How can a small protein grip a surface that mixes exposed backbone, greasy aromatic rings and charged side chains? This site on a bacterial nitroreductase poses that problem: nonpolar groups benefit from cover, while polar groups need partners to replace the water they lose.

Target sequence: MPTARVAATVTNQFTFEYISKNPQWVGEQIEVYESSGGVEGTTLEGLPVVILYTIGAKSGQIRKAPLMRVEHDGVYLAVGSIGGAPKNPAWVANLRANPVFELRDGEDVQTVRAEEITNEAERAAWWERAVAAFPPYAEYTTRTTRVFPLFTLTPVS

Starting minibinder, 67 residues: QSRLRLVADALVKEMNMRLSFEGIGFEVDVDEENGIIKVKVYVSEDIEEIHELMQEIVKEALKEVNQ

Predicted complex (target, then binder):
């Protein structure tokens, strides 16, 4: 029997049930992505997706994080927006603790090193690429005062 | 009822954008008989933080339908 909590919403038209799941499960679409070897299930809402096989900061176990594909000259970008929520996504802590991990882009799986972007000009250039790939990122900044962490993900080889 | 489905569609889109890209799975079911949108969210930890995000997601979904 699943453990569940139901909480009040903004309206009475919603009920919520929160169900414990294996932390490595990320949904049927990502399972198709992986089981097809990266030839199916590679888009979400019509947009290309990559999978980060991050290493949990506390657990040391693989924590999958599907992200929007943002790439330039073989370097990828991870954007810590979580839709403009006030706190960083959990995987930000994983990248800070364990910066070397595997990235899947379609059929390609490669080891990358995450580096948090602190240079203002580099950040601005990458942010423009991120917004071009996924225009909602610009809207998300209007929902919070939090500055989204940005990480370059550079192939290690 | 048509509004209920519009809200559910907006909710699914917003949840995909804000949760699926963070590895958080969900299911949405429309109970038209009772006028309720039933949402299951599959979490591994910290339900309280996810619930706070869901409140924002619902608000944004309703805003989009009302525009």
């Amino acid at each position: 029997m699943p453990t569940a909590r139901v909480a009040a919403t903004v309206t009475n038209q919603f009920t919520f049930e929160y169900i414990s799941k294996n932390p490595q499960w990320v949904g049927e679409q990502i399972e198709v992505y992986e089981s097809s070897g990266g030839v199916e299930g590679t888009t979400l809402e019509g947009l290309p997706v990559v999978i980060l096989y991050t290493i949990g900061a506390k657990s040391g176990q693989i924590r999958k994080a599907p992200l929007m594909r943002v790439e330039h000259d073989g370097v990828y970008l991870a954007v810590g927006s979580i839709g403009g929520a006030p706190k960083n996504p959990a995987w930000v802590a994983n990248l800070r603790a364990n910066p070397v991990f595997e990235l899947r882009d379609g059929e390609d799986v490669q080891t990358v090193r995450a580096e948090e972007i602190t240079n203002e000009a580099e950040r601005a250039a990458w942010w423009e690429r991120a917004v071009a790939a996924f225009p909602p990122y610009a809207e998300y900044t209007t929902r919070t005062t939090r500055v989204f962490p940005l990480f370059t993900l550079t192939p290690v080889s | 009822q048509s509004r209920l489905r519009l809200v559910a569609d907006a909710l699914v889109k917003e949840m995909n954008m804000r949760l699926s890209f963070e590895g958080i799975g969900f299911e949405v079911d429309v109970d038209e008989e009772n006028g309720i949108i039933k949402v299951k969210v599959y979490v591994s930890e910290d339900i309280e933080e996810i619930h706070e995000l869901m409140q924002e997601i619902v608000k944004e979904a309703l805003k989009e339908v009302n525009q």

All structures here are predicted, and every change in binding is calculated from them rather than measured. Edits are always to the binder.

## Design 1

Q: What happens on changing phenylalanine 21 to histidine, glycine 23 to asparagine and aspartate 46 to lysine?

A: Computed binding goes up, and this becomes the working design. In a binder loop, His21 keeps the old ring's contacts with target Leu44 and Met68, trading Val49 for Glu45 and Phe134. Where glycine only grazed target Val26 and Pro66, Asn23 rests against both and hydrogen-bonds to the Pro66 backbone. Loop position 46 has no lasting contact either way, and binder Asn16 loses its bond to target Glu45. The new loop contacts may explain the gain, but no edit is isolated.

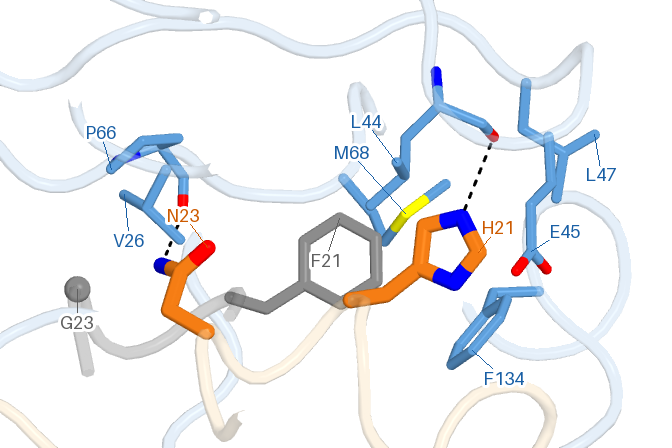
Phenylalanine 21 to histidine and glycine 23 to asparagine near target Val26, Leu44, Pro66 and Met68, with old side chains gray, new ones orange and target residues blue. Throughout, dashed lines are the polar contacts of just the one model drawn; the text counts only contacts that most of the models share.

## Design 2

Q: How do tyrosine 42 to asparagine and glutamate 45 to tryptophan fare?

A: The calculation strongly disfavors them and finds no reliable pose. In the working design, Tyr42 on the second strand lies against target Ile19, Lys21 and Pro23, while the binder's loop residue Glu45 hydrogen-bonds to the backbone of target Ala90. Losing the broad ring or crowding the loop could be responsible.

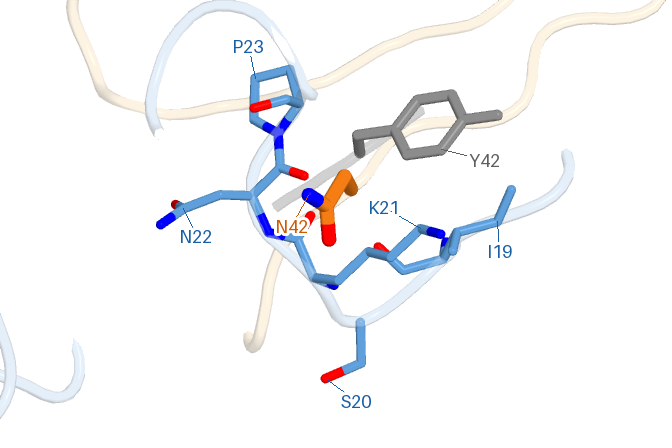
Tyrosine 42 to asparagine, overlaid on the earlier pose beside target Ile19, Lys21 and Pro23.

## Design 3

Q: What about isoleucine 37 to methionine with glutamate 60 to glutamine?

A: Computed binding is essentially unchanged, and neither edit is kept. Met37 preserves the strand's backbone bonds to target Gln13 and Thr15 and its contact with Phe14. On the second helix, Gln60 gives up a salt bridge to target Arg143, while binder His21 gains a hydrogen bond to target Tyr140, possibly compensating.

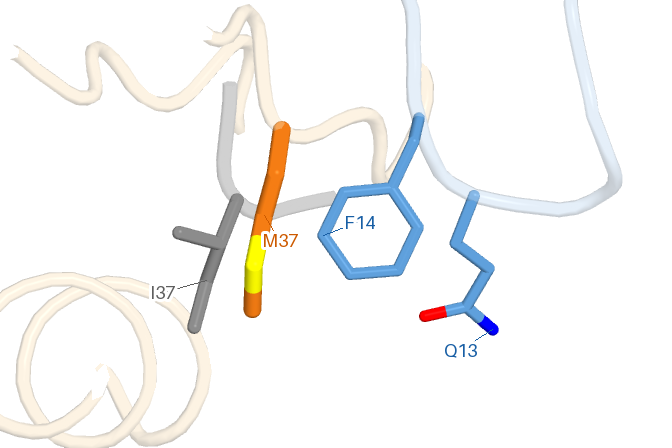
Isoleucine 37 to methionine beside target Gln13 and Phe14.

## Design 4

Q: What does serine 20 to lysine do?

A: It raises computed binding and joins the working design. Serine, on the first helix, scarcely reaches the target. Lysine lays its long hydrocarbon stem against target Trp25 and Leu44 and forms a salt bridge with target Glu45, so both reach and charge plausibly help.

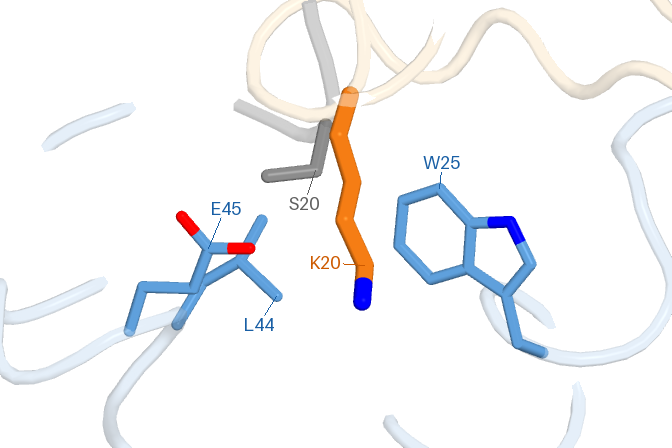
Serine 20 to lysine among target Trp25, Leu44 and Glu45.

## Design 5

Q: And arginine 18 to tryptophan?

A: Computed binding falls sharply. Arg18, on the first helix, sits near the like-charged target Arg143, yet also makes a backbone hydrogen bond with target Tyr140. Tryptophan loses that bond and only brushes target Gly83 and Arg143, while binder His21 and Glu22 lose bonds to the target backbone. Disturbing that loop seems to outweigh any relief from repulsion.

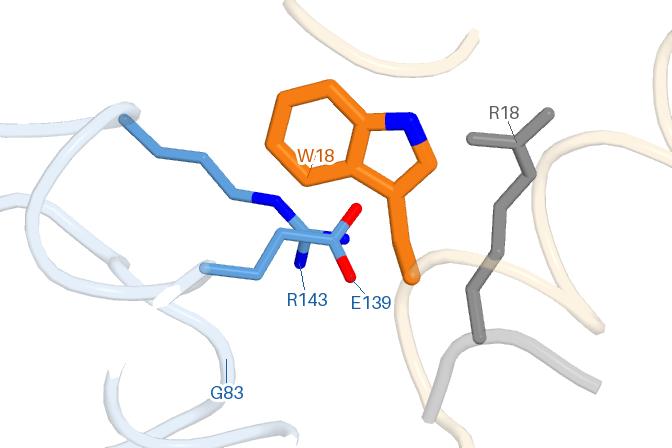
Arginine 18 to tryptophan near target Gly83, Glu139 and Arg143.

## Design 6

Q: What follows from glycine 25 to proline, valine 39 to glutamine and glutamate 49 to valine?

A: The trio is heavily disfavored by the calculation, which cannot place the binder with confidence. Beforehand, binder Gly25 skims target Pro23 and Trp25, binder Val39 meets target Phe16, and binder Glu49 touches target Lys87. Proline could distort the first strand, and glutamine puts a polar group in a greasy spot, but their effects cannot be separated.

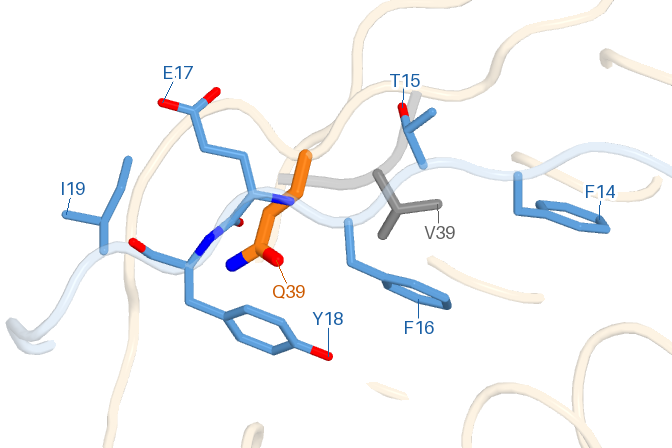
Valine 39 to glutamine, overlaid on the earlier pose along target Phe14 through Ile19.

## Design 7

Q: How does asparagine 23 to valine turn out?

A: Computed binding drops steeply, with no dependable pose. Valine's branched, nonpolar side chain cannot reproduce the amide's hydrogen bond to the backbone of target Pro66, which suggests that this bond helps seat the loop.

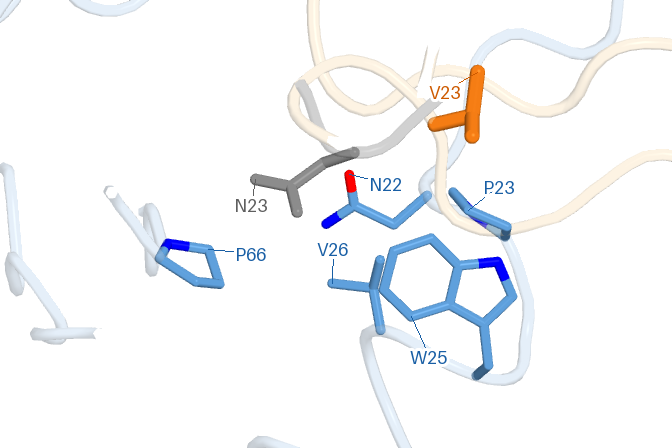
Asparagine 23 to valine, overlaid on the earlier pose near target Trp25, Val26 and Pro66.

## Design 8

Q: What comes of lysine 20 to histidine with valine 39 to glutamine?

A: Computed binding goes far down, and the binder shifts position. His20 touches target Leu44 and Pro66 but lacks the salt bridge to target Glu45. Gln39 retains the backbone bonds to target Thr15 and Glu17 and the contact with Phe16. The lost charge, the added polarity beside a ring, or both may be at fault.

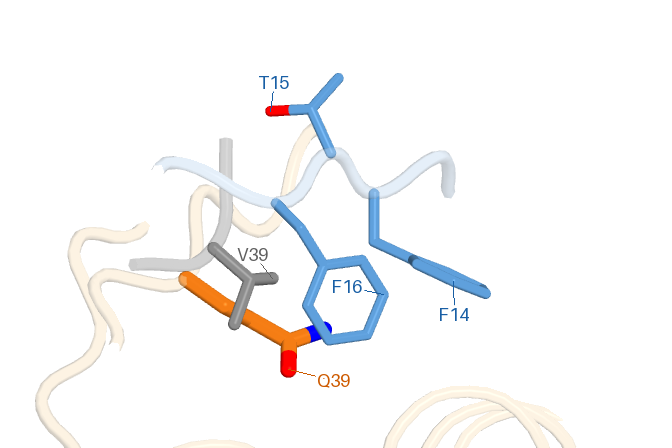
Valine 39 to glutamine beside target Phe14, Thr15 and Phe16.

## Design 9

Q: What is the effect of isoleucine 37 to serine?

A: The calculation strongly disfavors it. Ser37 still touches target Phe14 and pairs with Thr15, but the backbone bond to Gln13 disappears, and binder Ile50 and His51 lose packing too. Since methionine is tolerated in design 3, a sizeable nonpolar side chain probably steadies this end of the strand.

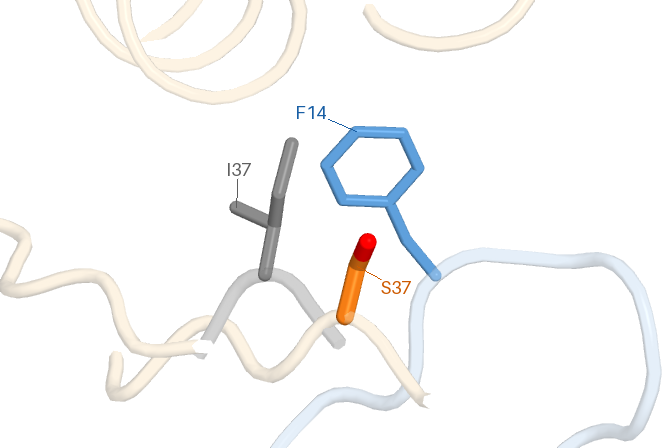
Isoleucine 37 to serine beside target Phe14, with the old binder overlaid on the new pose.

## Design 10

Q: How do glutamate 49 to alanine and glutamate 60 to aspartate fare?

A: The calculation favors them, and both second-helix edits enter the working design. Ala49 still touches target Lys87. The shorter Asp60 keeps the salt bridge to target Arg143 without sitting close to the negative Glu139. Elsewhere, binder Glu14 gains a bridge to that arginine, though Arg18 loses its bond to target Tyr140 and binder Lys20 leaves target Trp25 and Leu44. Reduced repulsion is a plausible reason, but neither edit is tested alone.

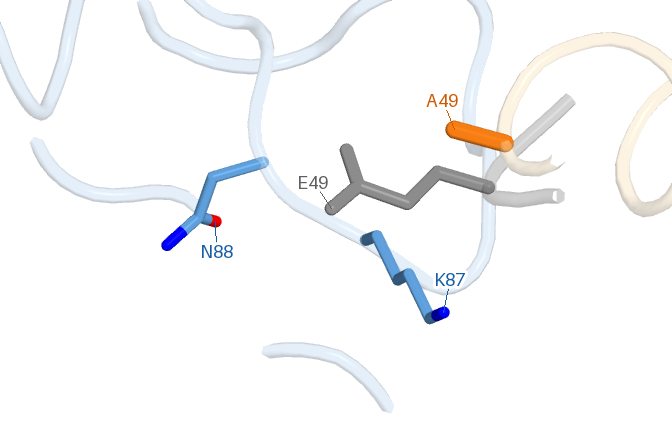
Glutamate 49 to alanine near target Lys87 and Asn88.

## Design 11

Q: What about lysine 40 to threonine with valine 43 to leucine?

A: Computed binding plunges, and no trustworthy pose emerges. Both belong to the second strand, where Lys40 leans on target Ile19 and Val43 pairs its backbone with target Ile19 and Lys21. Those contacts do not reveal why such modest edits cost so much.

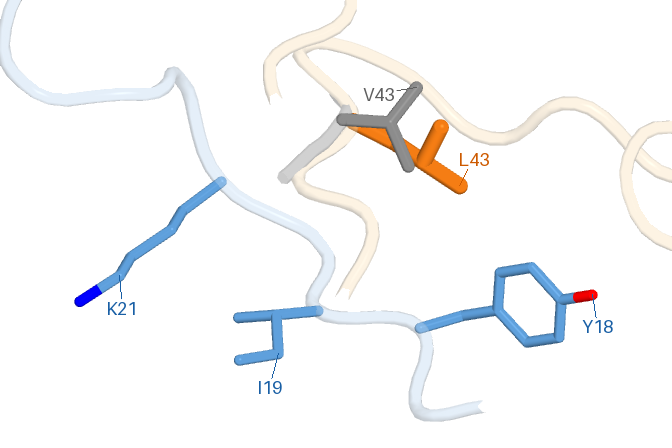
Valine 43 to leucine near target Tyr18, Ile19 and Lys21.

## Design 12

Q: What does asparagine 23 to threonine do?

A: It is strongly disfavored by the calculation, leaving the binder's placement uncertain. Threonine can donate a hydrogen bond, but it is shorter and branches near the backbone. It probably cannot fit against target Val26 and reach the Pro66 backbone as asparagine does.

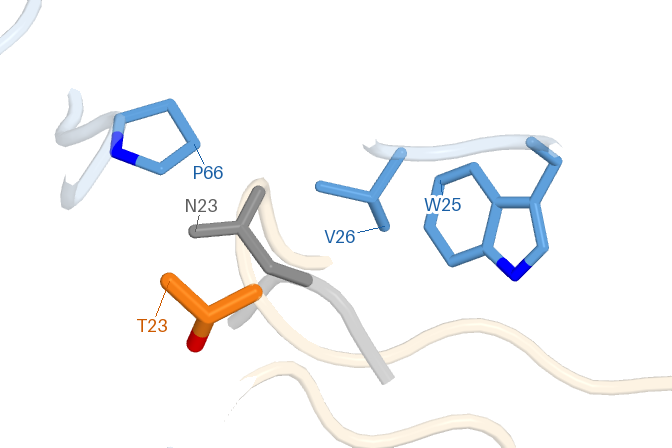
Asparagine 23 to threonine beside target Trp25, Val26 and Pro66.

## Design 13

Q: What happens on changing lysine 20 to serine?

A: Computed binding goes down a long way. The salt bridge to target Glu45 vanishes, and binder Glu22 loses its bond to the backbone of target Ile82. Because the working design's lysine no longer rests on target Trp25 or Leu44, the charge pair looks like its main contribution.

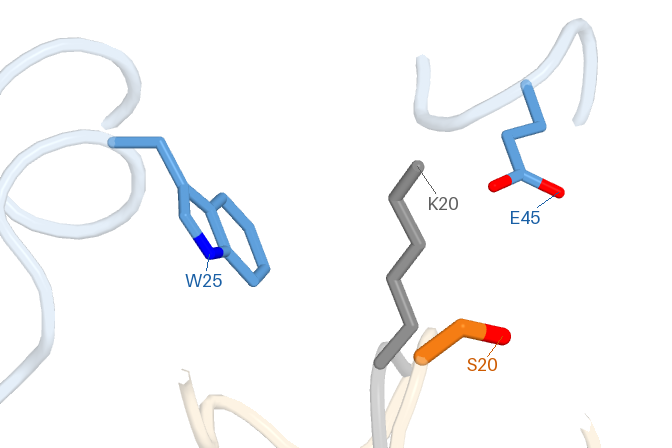
Lysine 20 to serine near target Trp25 and Glu45.

## Design 14

Q: And glutamate 22 to proline with glutamate 45 to proline?

A: A large fall in computed binding follows, without a credible pose. Binder Glu22 had hydrogen-bonded to target Ser81 and the backbone of Ile82 and Gly83, and binder Glu45 to the backbone of target Ala90. Proline lacks the carboxylate and restricts loop shape, so either edit could be damaging.

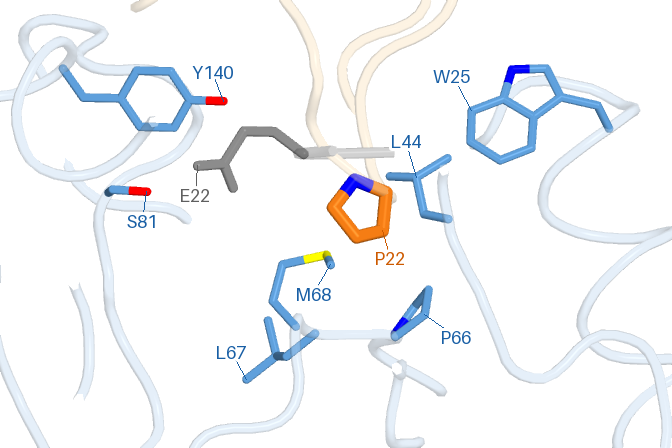
Glutamate 22 to proline near target Pro66, Met68, Ser81 and Tyr140.

## Design 15

Q: How does asparagine 23 to alanine turn out?

A: The calculation disfavors it by a wide margin. Alanine loses the hydrogen bond and only grazes target Val26, Lys64 and Pro66, while binder Ser44 and Glu45 also shed contacts. As alanine is unbranched, the missing amide is the likeliest explanation shared with valine and threonine.

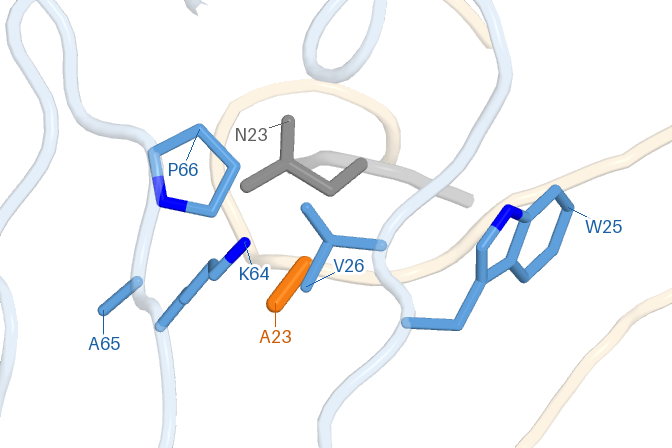
Asparagine 23 to alanine near target Val26, Lys64 and Pro66.

## Design 16

Q: What is the effect of valine 39 to tyrosine?

A: Computed binding is much lower. Tyr39 keeps the strand pairing and touches target Phe14 as well as Phe16. However, binder Val7 leaves target Phe14 and binder Glu14 loses its bridge to target Arg143. Despite some new packing elsewhere, the larger ring may nudge the first helix out of place.

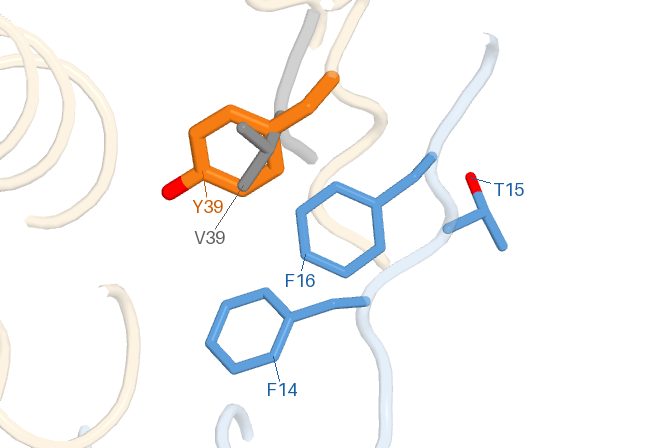
Valine 39 to tyrosine beside target Phe14, Thr15 and Phe16.

## What this target wants

The best overall is design 10, which carries the edits of designs 1, 4 and 10. Its predicted binding is far better than the start's, and its interface is modelled with confidence.

Its sequence: QSRLRLVADALVKEMNMRLKHENIGFEVDVDEENGIIKVKVYVSEKIEAIHELMQEIVKDALKEVNQ

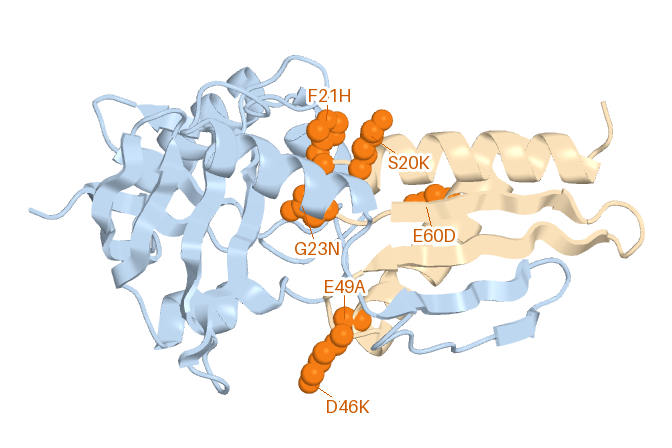
The whole final complex, with the target pale blue, the binder pale orange and side chains that differ from the start as orange spheres.

The predictions favor a binder strand whose residues 37, 39, 41 and 43 pair backbone to backbone with target Gln13 through Lys21. They prefer a sizeable nonpolar residue at 37 and compact valine at 39. Keeping binder Lys40, Tyr42 and Val43 looks prudent, though these change only in combinations. Both helices add cover for target Phe14, Phe16 and Tyr18.

Among polar contacts, the clearest computed preferences are lysine at binder position 20 for target Glu45, asparagine at 23 for the target Pro66 backbone, and arginine over tryptophan at 18. Binder His21, Ala49 and Asp60, and the loop glutamates 22 and 45, have support only from grouped edits. The predictions argue against removing the charge at 20 or the amide at 23, shrinking 37 to serine, placing bulky rings at 18 or 39, and replacing both loop glutamates with proline.